# Designing a minibinder for a CarD-like/TRCF RNAP-interacting domain protein

The binder covers a surface of strands, loops and helices, where nonpolar side chains mingle with charged ones, on a CarD-like/TRCF RNAP-interacting domain-containing protein from Myxococcota. All structures and outcomes here are computed, with binding predicted from a model's interface score.

Target sequence: MSFSVGDKAVHPAHGVAEITQIEERLIGSDKIDFYILRLVNGKAGTIRVATNAVERVGLRQVMSRRAAKTVLDELKKDEMAVTSQPWNRRYREYTEMLKSGSPIKVAKVLRDLSKVRAEKGELSYGEKKLMEQARQLLITEMALARRVREETIERDIDKILN

Starting binder: MNKKIIKELKKELKELLKKNEDDPYISSILKEVYKAVEKGDDKEAIDSLFLLFGSMPFEPAIKMMEKIKNQ

This is the structural model for those sequences.
């Protein structure tokens, strides 16, 4: 898998990023090329992925329109993905799911926390942060996948979860 | 990998593991690097280090790779 400058890619831990540059660097005596990534979610900083490590890192293309539909279908399911009782354990599991690179796992986090909100009326601070992180990861990638504005995806998700 | 380098890298990796203990993604990769270093497997250690560049400061990983390549 290779990318060009200007391409969008999805990092498993960071979400959607743009390839801004390909940079060569000497490591020992070897010349190694790196994709330079800028996150599209407003975070500052530079992320580097060696061009020969793309698959091992899990750097991938933006999901297809078909895959985006599968994510919406997952949000519609009436089930809970994480049932651990202590919040520290649930927080850990949700954090791992958000960093997995799997949009289906991100959707499961969002779905779980939406059900928790429906039952309790209001989420705790930690729950709100996880929910918003999951929500933003899906909105950003799915808007690119469907070539629509983020507001359209936001509305679609809210229609399902509310 | 020579024994001096194994000792140095294990020390650095233990410090990194402590600093990143709350991040399961980074911790998992650091554990894979630690296993490879423990076995003295240069290739697997370098391959695993390439996974860190997207998640933590670039320079610590580069420094470790240079130690392995320049031994």
């Amino acid at each position: 898998m290779s990318f060009s400058v200007g391409d969008k890619a999805v990092h498993p831990a960071h979400g959607v990023a743009e390839i801004t540059q390909i940079e060569e660097r000497l490591i020992g005596s070897d010349k190694i090329d790196f994709y330079i990534l800028r996150l599209v979610n407003g975070k500052a900083g530079t992320i580097r992925v060696a061009t020969n490590a793309v698959e091992r890192v899990g750097l991938r293309q933006v999901m297809s329109r078909r895959a985006a539909k599968t994510v919406l279908d997952e949000l519609k399911k009436d089930e809970m993905a994480v049932t651990s009782q202590p919040w520290n354990r649930r927080y850990r599991e949700y954090t791992e799911m958000l960093k997995s690179g799997s949009p289906i796992k991100v959707a499961k986090v969002l779905r779980d926390l939406s059900k928790v909100r429906a039952e309790k009326g209001e989420l705790s601070y930690g729950e709100k942060k996880l929910m918003e992180q999951a929500r933003q990861l899906l909105i950003t990638e799915m808007a690119l996948a469907r070539r629509v504005r983020e507001e359209t995806i936001e509305r679609d998700i809210d229609k399902i979860l509310n | 990998m020579n024994k001096k380098i194994i000792k140095e890298l294990k020390k650095e990796l233990k410090e990194l593991l402590k600093k990143n203990e709350d991040d399961p993604y980074i911790s998992s990769i650091l554990k894979e690097v630690y296993k490879a270093v423990e076995k003295g497997d240069d290739k697997e250690a370098i391959d695993s280090l390439f996974l860190l560049f997207g998640s933590m400061p670039f320079e610590p990983a580069i420094k470790m790779m240079e130690k392995i390549k320049n031994q």

Each mutant is made from and compared with the reference, the best design so far. Initially this is the starting binder, which the model cannot place reliably. Substitutions are always in the binder.

## Leu17 to Ile, Pro24 to Ile

Leu17 in helix 1 and Pro24 in helix 2 have no assignable contacts. What does isoleucine at both do?

Result: Predicted binding is essentially unchanged, and the reference stays. Ile24 rests against target Tyr91, Thr95 and Leu130, while Ile17 finds no lasting partner.

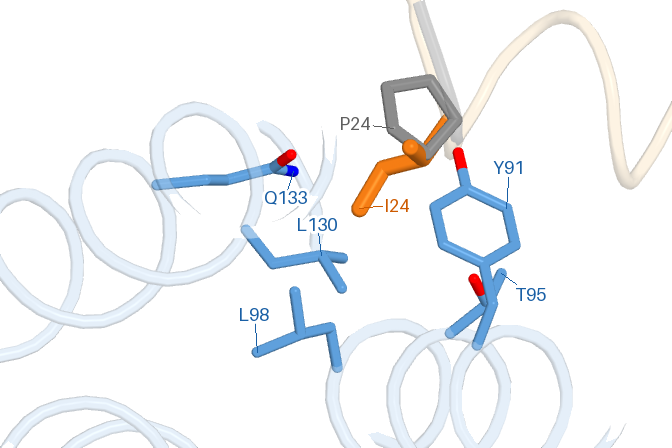
Pro24 to Ile, with the old side chain gray, the new one orange and target residues, including Tyr91, Thr95 and Leu130, blue. These views use one predicted model apiece and draw its polar contacts as dashes; some don't hold up in repeat predictions, and the text doesn't count them.

## Pro24 to Trp

What if the same proline becomes tryptophan instead?

Result: Predicted affinity rises sharply, making this the reference. Trp24 contacts target Ala13 and the helical residues Thr95, Leu98, Lys99, Leu130 and Gln133. Its broad ring probably fills a site that isoleucine only partly covers.

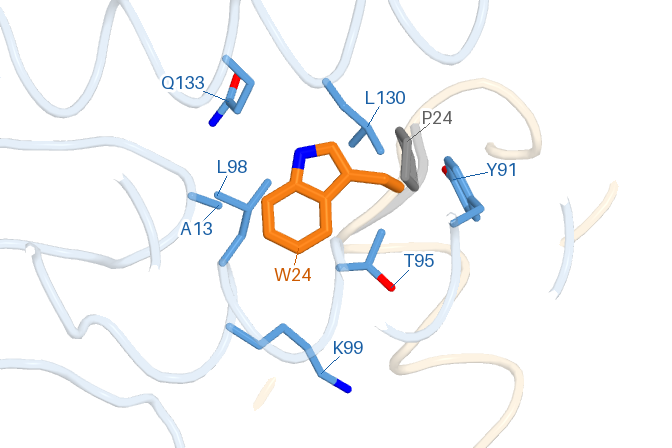
Pro24 to Trp, beside target Ala13, Leu98 and Leu130.

## Gly54 to Arg

The backbone of loop residue Gly54 hydrogen-bonds to target His14 and the backbone of target Arg48. How does arginine fare here?

Result: The predicted loss is large, and the binder's placement becomes uncertain. Such a close approach to the target's strands may leave no room for a long side chain.

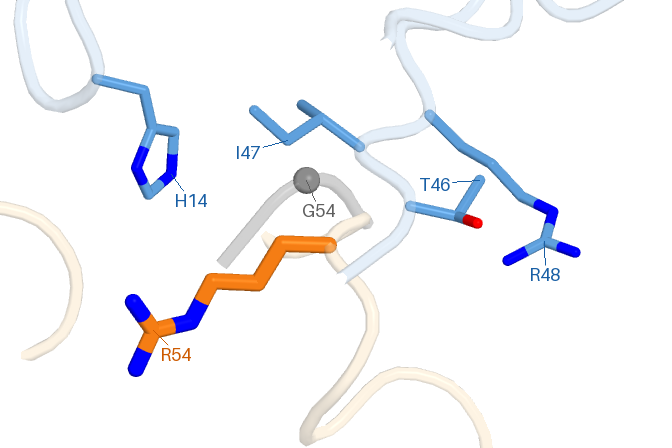
Gly54 to Arg, near target His14 and Arg48.

## Trp24 to Pro, Asp47 to Asn

Trp24 lies against the target's helices, while Asp47 in helix 3 grazes target Arg56. What follows from restoring proline and removing the charge?

Result: The mutant is far inferior by the score and has no dependable binding mode. Losing tryptophan could explain this, though the substitutions are not separated.

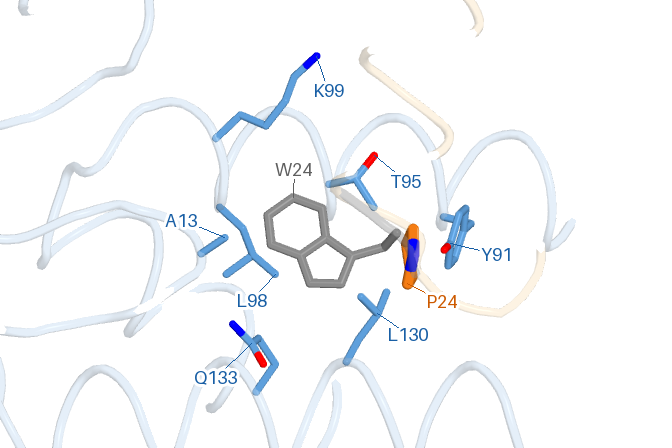
Trp24 to Pro, beside target Thr95, Leu98 and Leu130.

## Phe58 to Trp, Lys69 to Ser

In helix 4, Phe58 touches target Arg25, Phe34 and Arg48, while Lys69 touches target Ile27 and forms a salt bridge with target Asp30. What do a larger ring and a shorter chain do?

Result: Predicted affinity falls steeply. No trustworthy complex emerges, so contacts cannot apportion the loss.

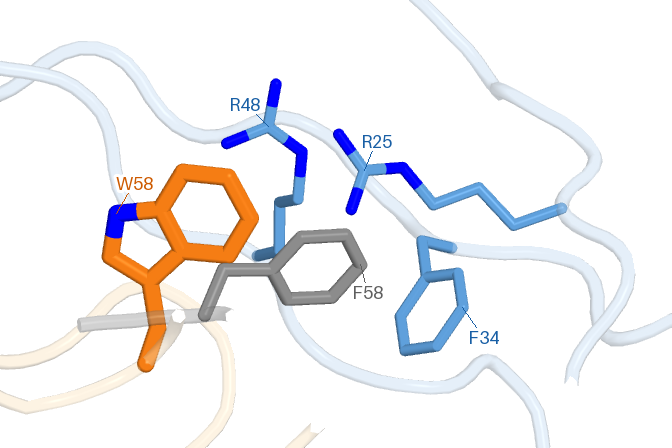
Phe58 to Trp, near target Arg25, Phe34 and Arg48.

## Trp24 to Pro, Gly54 to Ala

Trp24 meets the target's helices, and Gly54 hydrogen-bonds to its strands. What happens when both change?

Result: Predicted binding is greatly reduced, with no settled placement. Because tryptophan is also gone, this says little about whether alanine fits the loop.

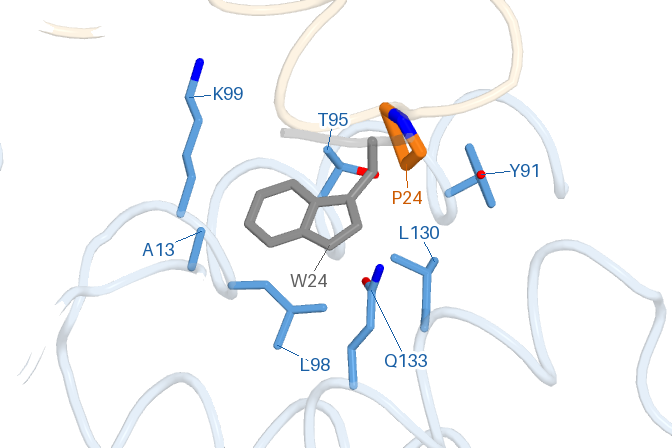
Trp24 to Pro, with target Ala13, Lys99 and Gln133.

## Lys69 to Met

Lys69 lies on target Ile27 and pairs with target Asp30. Does an uncharged chain of similar length make a difference?

Result: Predicted binding stays about level, so lysine remains. Met69 still reaches target Ile27, suggesting that the salt bridge is dispensable.

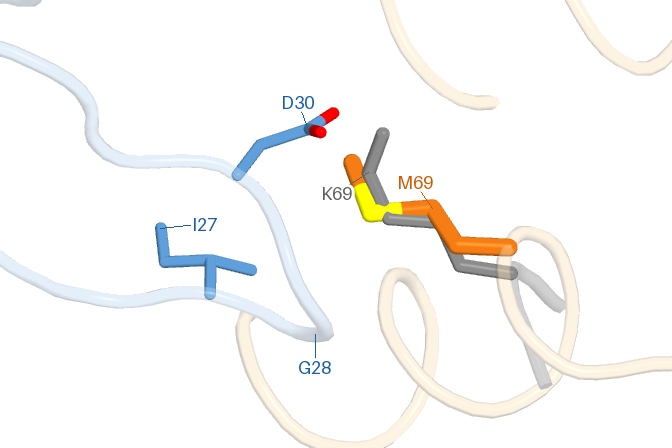
Lys69 to Met, near target Ile27 and Asp30.

## Trp24 to Pro, Lys69 to Phe

Trp24 covers target Leu98 and Leu130, and Lys69 meets target Ile27 and Asp30. How do proline and phenylalanine compare?

Result: There is a large predicted loss, and the model cannot position the binder. The missing tryptophan is a likely cause, leaving phenylalanine's effect unknown.

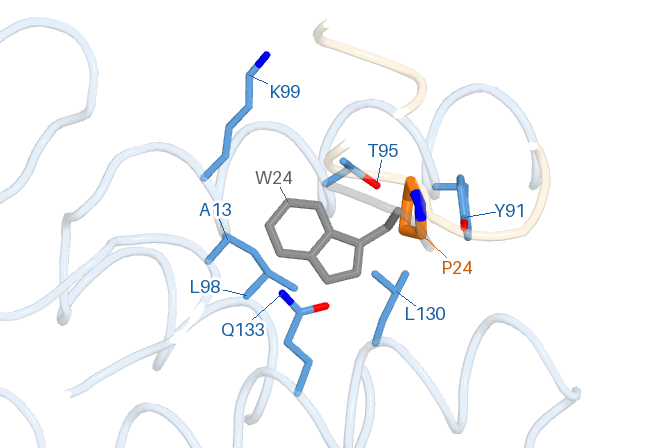
Trp24 to Pro, with target Tyr91, Leu98 and Leu130.

## Trp24 to His, Glu32 to Ser

Along helix 2 from Trp24 and its helical site, Glu32 forms salt bridges with target Arg56 and Lys99 but sits near the like-charged target Glu96. What do a smaller ring and a neutral serine bring?

Result: This mutant is far inferior by the score, and its placement is unreliable. Reduced nonpolar contact and lost charge pairing may both contribute.

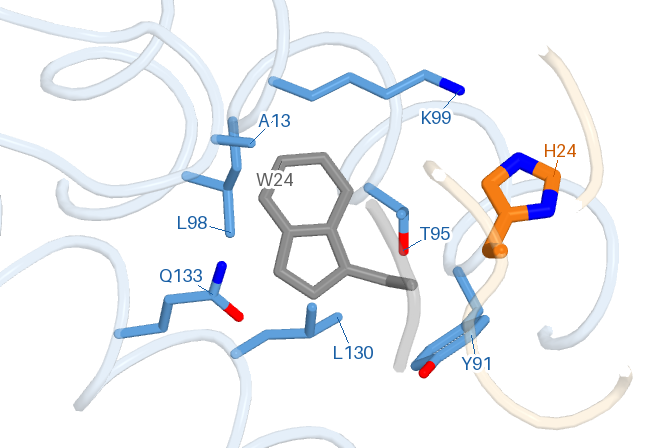
Trp24 to His, beside target Leu98, Lys99 and Leu130.

## Lys69 to Ser

What if the lysine touching target Ile27 and Asp30 is shortened with no other substitution?

Result: Predicted affinity falls. Ser69 makes no persistent contact. Elsewhere, binder Glu32 gives up its salt bridge with target Arg56 as Asp47 gains one, and contacts from Phe50 to target Ala50 and from Gly54 to target His14 disappear. Since methionine is tolerated, reach probably matters more than charge.

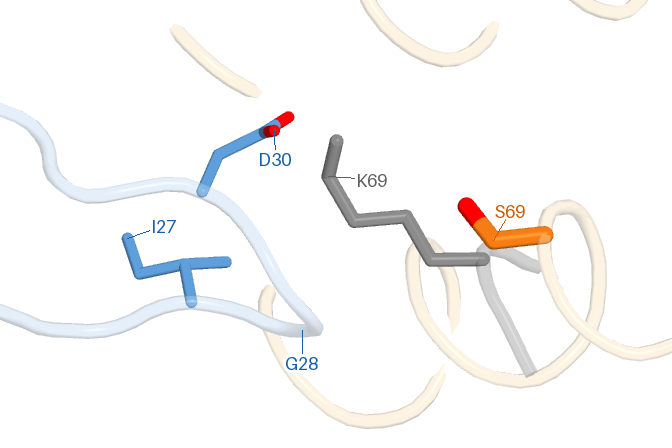
Lys69 to Ser, near target Ile27 and Asp30.

## Trp24 to Gln, Phe50 to Glu

Trp24 contacts the target's helices, and Phe50 in helix 3 rests on target Ile32 and Ala50. How do polar replacements fare?

Result: Predicted binding is much reduced, without a credible complex. Both substitutions plausibly sacrifice nonpolar contact, but their shares are unknown.

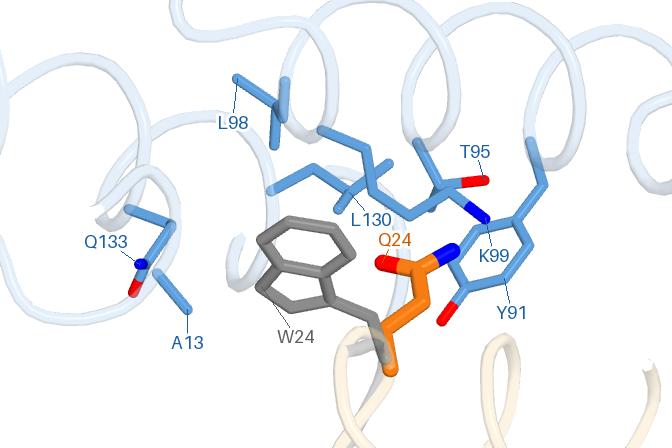
Trp24 to Gln, beside target Thr95, Leu98 and Leu130.

## Phe50 to Leu, Leu51 to Val

Phe50 touches target Ile32 and Ala50, and neighbouring Leu51 touches target Arg56 and Val57. What if both shrink but stay nonpolar?

Result: Predicted binding is improved, and this becomes the reference. Leu50 skims target Ile32 and Asn52, while Val51 keeps leucine's partners. Binder Trp24 and Tyr25 now reach target Pro12, and Tyr25 hydrogen-bonds to the backbone of target Val57. The binder's loop loses some contacts with target His14 and Arg48. Together, the smaller residues may let the binder settle differently.

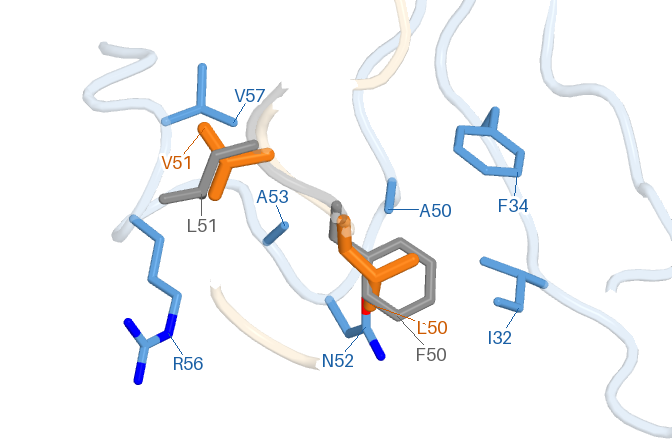
Phe50 to Leu and Leu51 to Val, near target Ile32, Ala50, Arg56 and Val57.

## Tyr25 to Asn, Gly54 to Leu

Besides its hydrogen bond, Tyr25 in helix 2 contacts target His11, Pro12, Ala13 and Lys99. Gly54 now only brushes target His14, Ile47 and Arg48. What comes of shrinking one and enlarging the other?

Result: Predicted affinity falls sharply, leaving no reliable arrangement. Losing the ring, crowding the loop or both could be responsible.

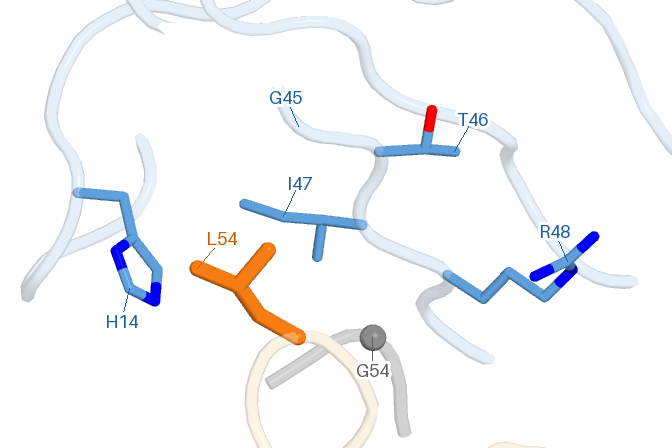
Gly54 to Leu, near target His14, Ile47 and Arg48.

## Ile46 to Phe, Phe58 to Glu

Ile46 in helix 3 has no regular partner, and Phe58 lies against target Arg25 and Arg48. What do a new ring and a negative charge do?

Result: A predicted gain makes this the reference. Phe46 meets target Ile32, Glu58 forms salt bridges with both arginines, and binder Leu50 gains contact with target Phe34. Complementary charge and added nonpolar contact may both help, but neither is tested alone.

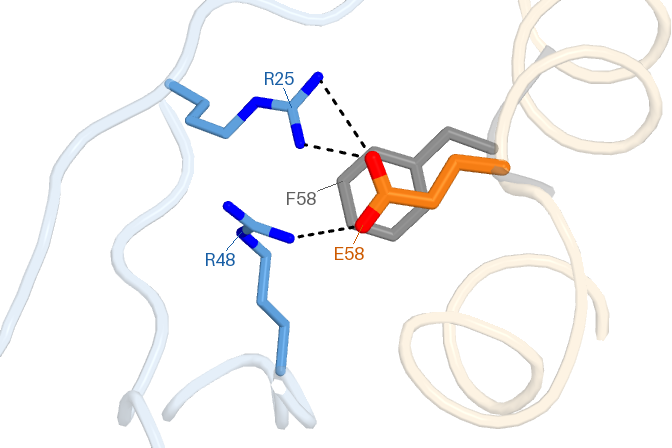
Phe58 to Glu, beside target Arg25 and Arg48.

## Ile29 to Phe, Phe53 to Tyr

Ile29 in helix 2 grazes target Lys99, while loop residue Phe53 touches target Ile27 and Phe34. Do added bulk and a hydroxyl matter?

Result: Predicted binding is about the same, and the reference stays. Phe29 contacts target Arg56 and Lys99. Tyr53 hydrogen-bonds to target Arg25 and touches target Phe34 and Arg48. Binder Glu32 and Gly54 also regain polar contacts, so the contacts do not explain the level outcome.

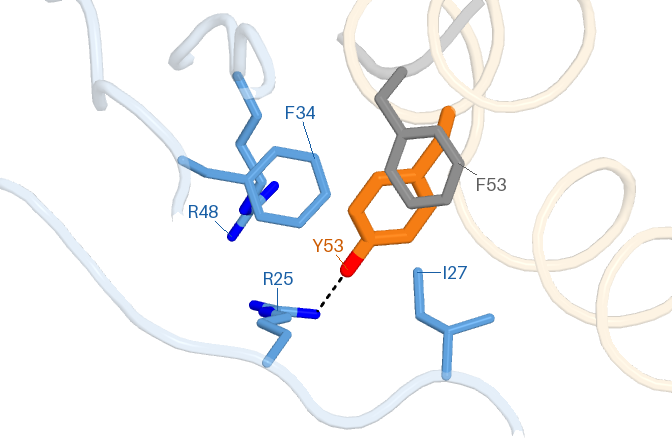
Phe53 to Tyr, among target Arg25, Ile27, Phe34 and Arg48.

## Trp24 to Pro, Ser28 to Glu

Trp24 spans target Pro12, Ala13 and the helical site, while Ser28, a turn away, hydrogen-bonds to target Lys99. How does this reference respond to proline and glutamate?

Result: The mutant is inferior by the score. Pro24 reaches only target Tyr91 and Thr95, and Glu28 has no stable partner. Binder Glu32 loses its salt bridge with target Lys99. The missing ring probably contributes, although glutamate may too.

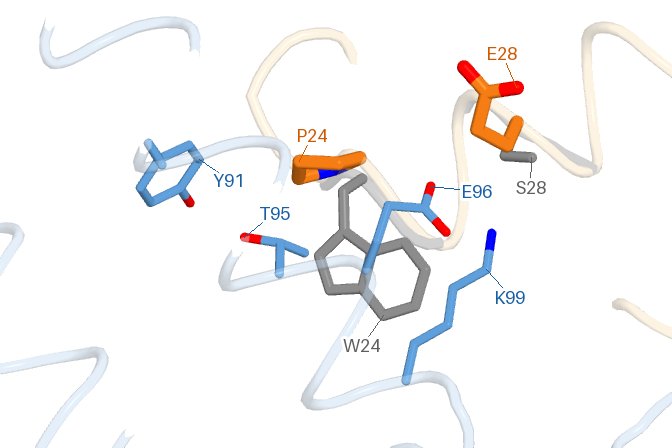
Trp24 to Pro and Ser28 to Glu, near target Tyr91, Thr95, Glu96 and Lys99.

## Ser28 to Tyr, Met65 to Val

Ser28 hydrogen-bonds to target Lys99, and Met65 in helix 4 touches target Ile27. What if the first grows and the second shrinks?

Result: Predicted affinity holds roughly steady, so neither is kept. Tyr28 lies along target Thr95, Glu96 and Lys99, and Val65 still meets target Ile27. Contacts lost by binder Glu32 and Leu50 may offset the additions.

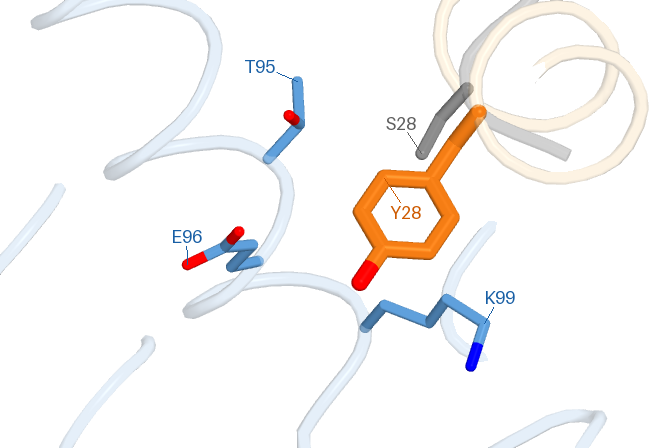
Ser28 to Tyr, beside target Thr95, Glu96 and Lys99.

## What this target wants from a binder

The best design carries Pro24 to Trp, Ile46 to Phe, Phe50 to Leu, Leu51 to Val and Phe58 to Glu. It is far superior to the start by the score, with a confidently modelled interface.

Final binder: MNKKIIKELKKELKELLKKNEDDWYISSILKEVYKAVEKGDDKEAFDSLLVLFGSMPEEPAIKMMEKIKNQ

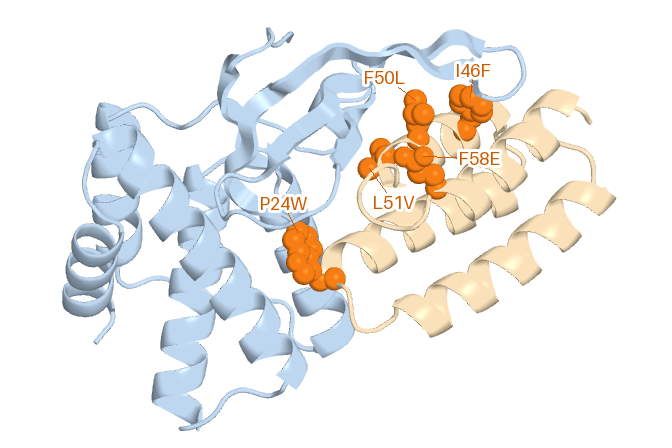
The final complex, with the target pale blue, the binder pale orange and side chains that differ from the start as orange spheres.

Above all, the predictions favor tryptophan at binder position 24, against the target's helices, with Tyr25 beside it on target Pro12 and Ala13. They favor modest nonpolar residues at 50 and 51 as a pair, and likewise an aromatic at 46 together with an acid at 58, facing target Arg25 and Arg48. Position 69 appears to need a long chain that reaches target Ile27, which binder Phe53 and Met65 also cover. Polar contacts complete the interface: binder Ser28 and Glu32 meet target Lys99, and binder Glu44 and Ser48 meet target Arg56.

The predictions argue against smaller residues at 24, serine at 69 and bulk in place of Gly54.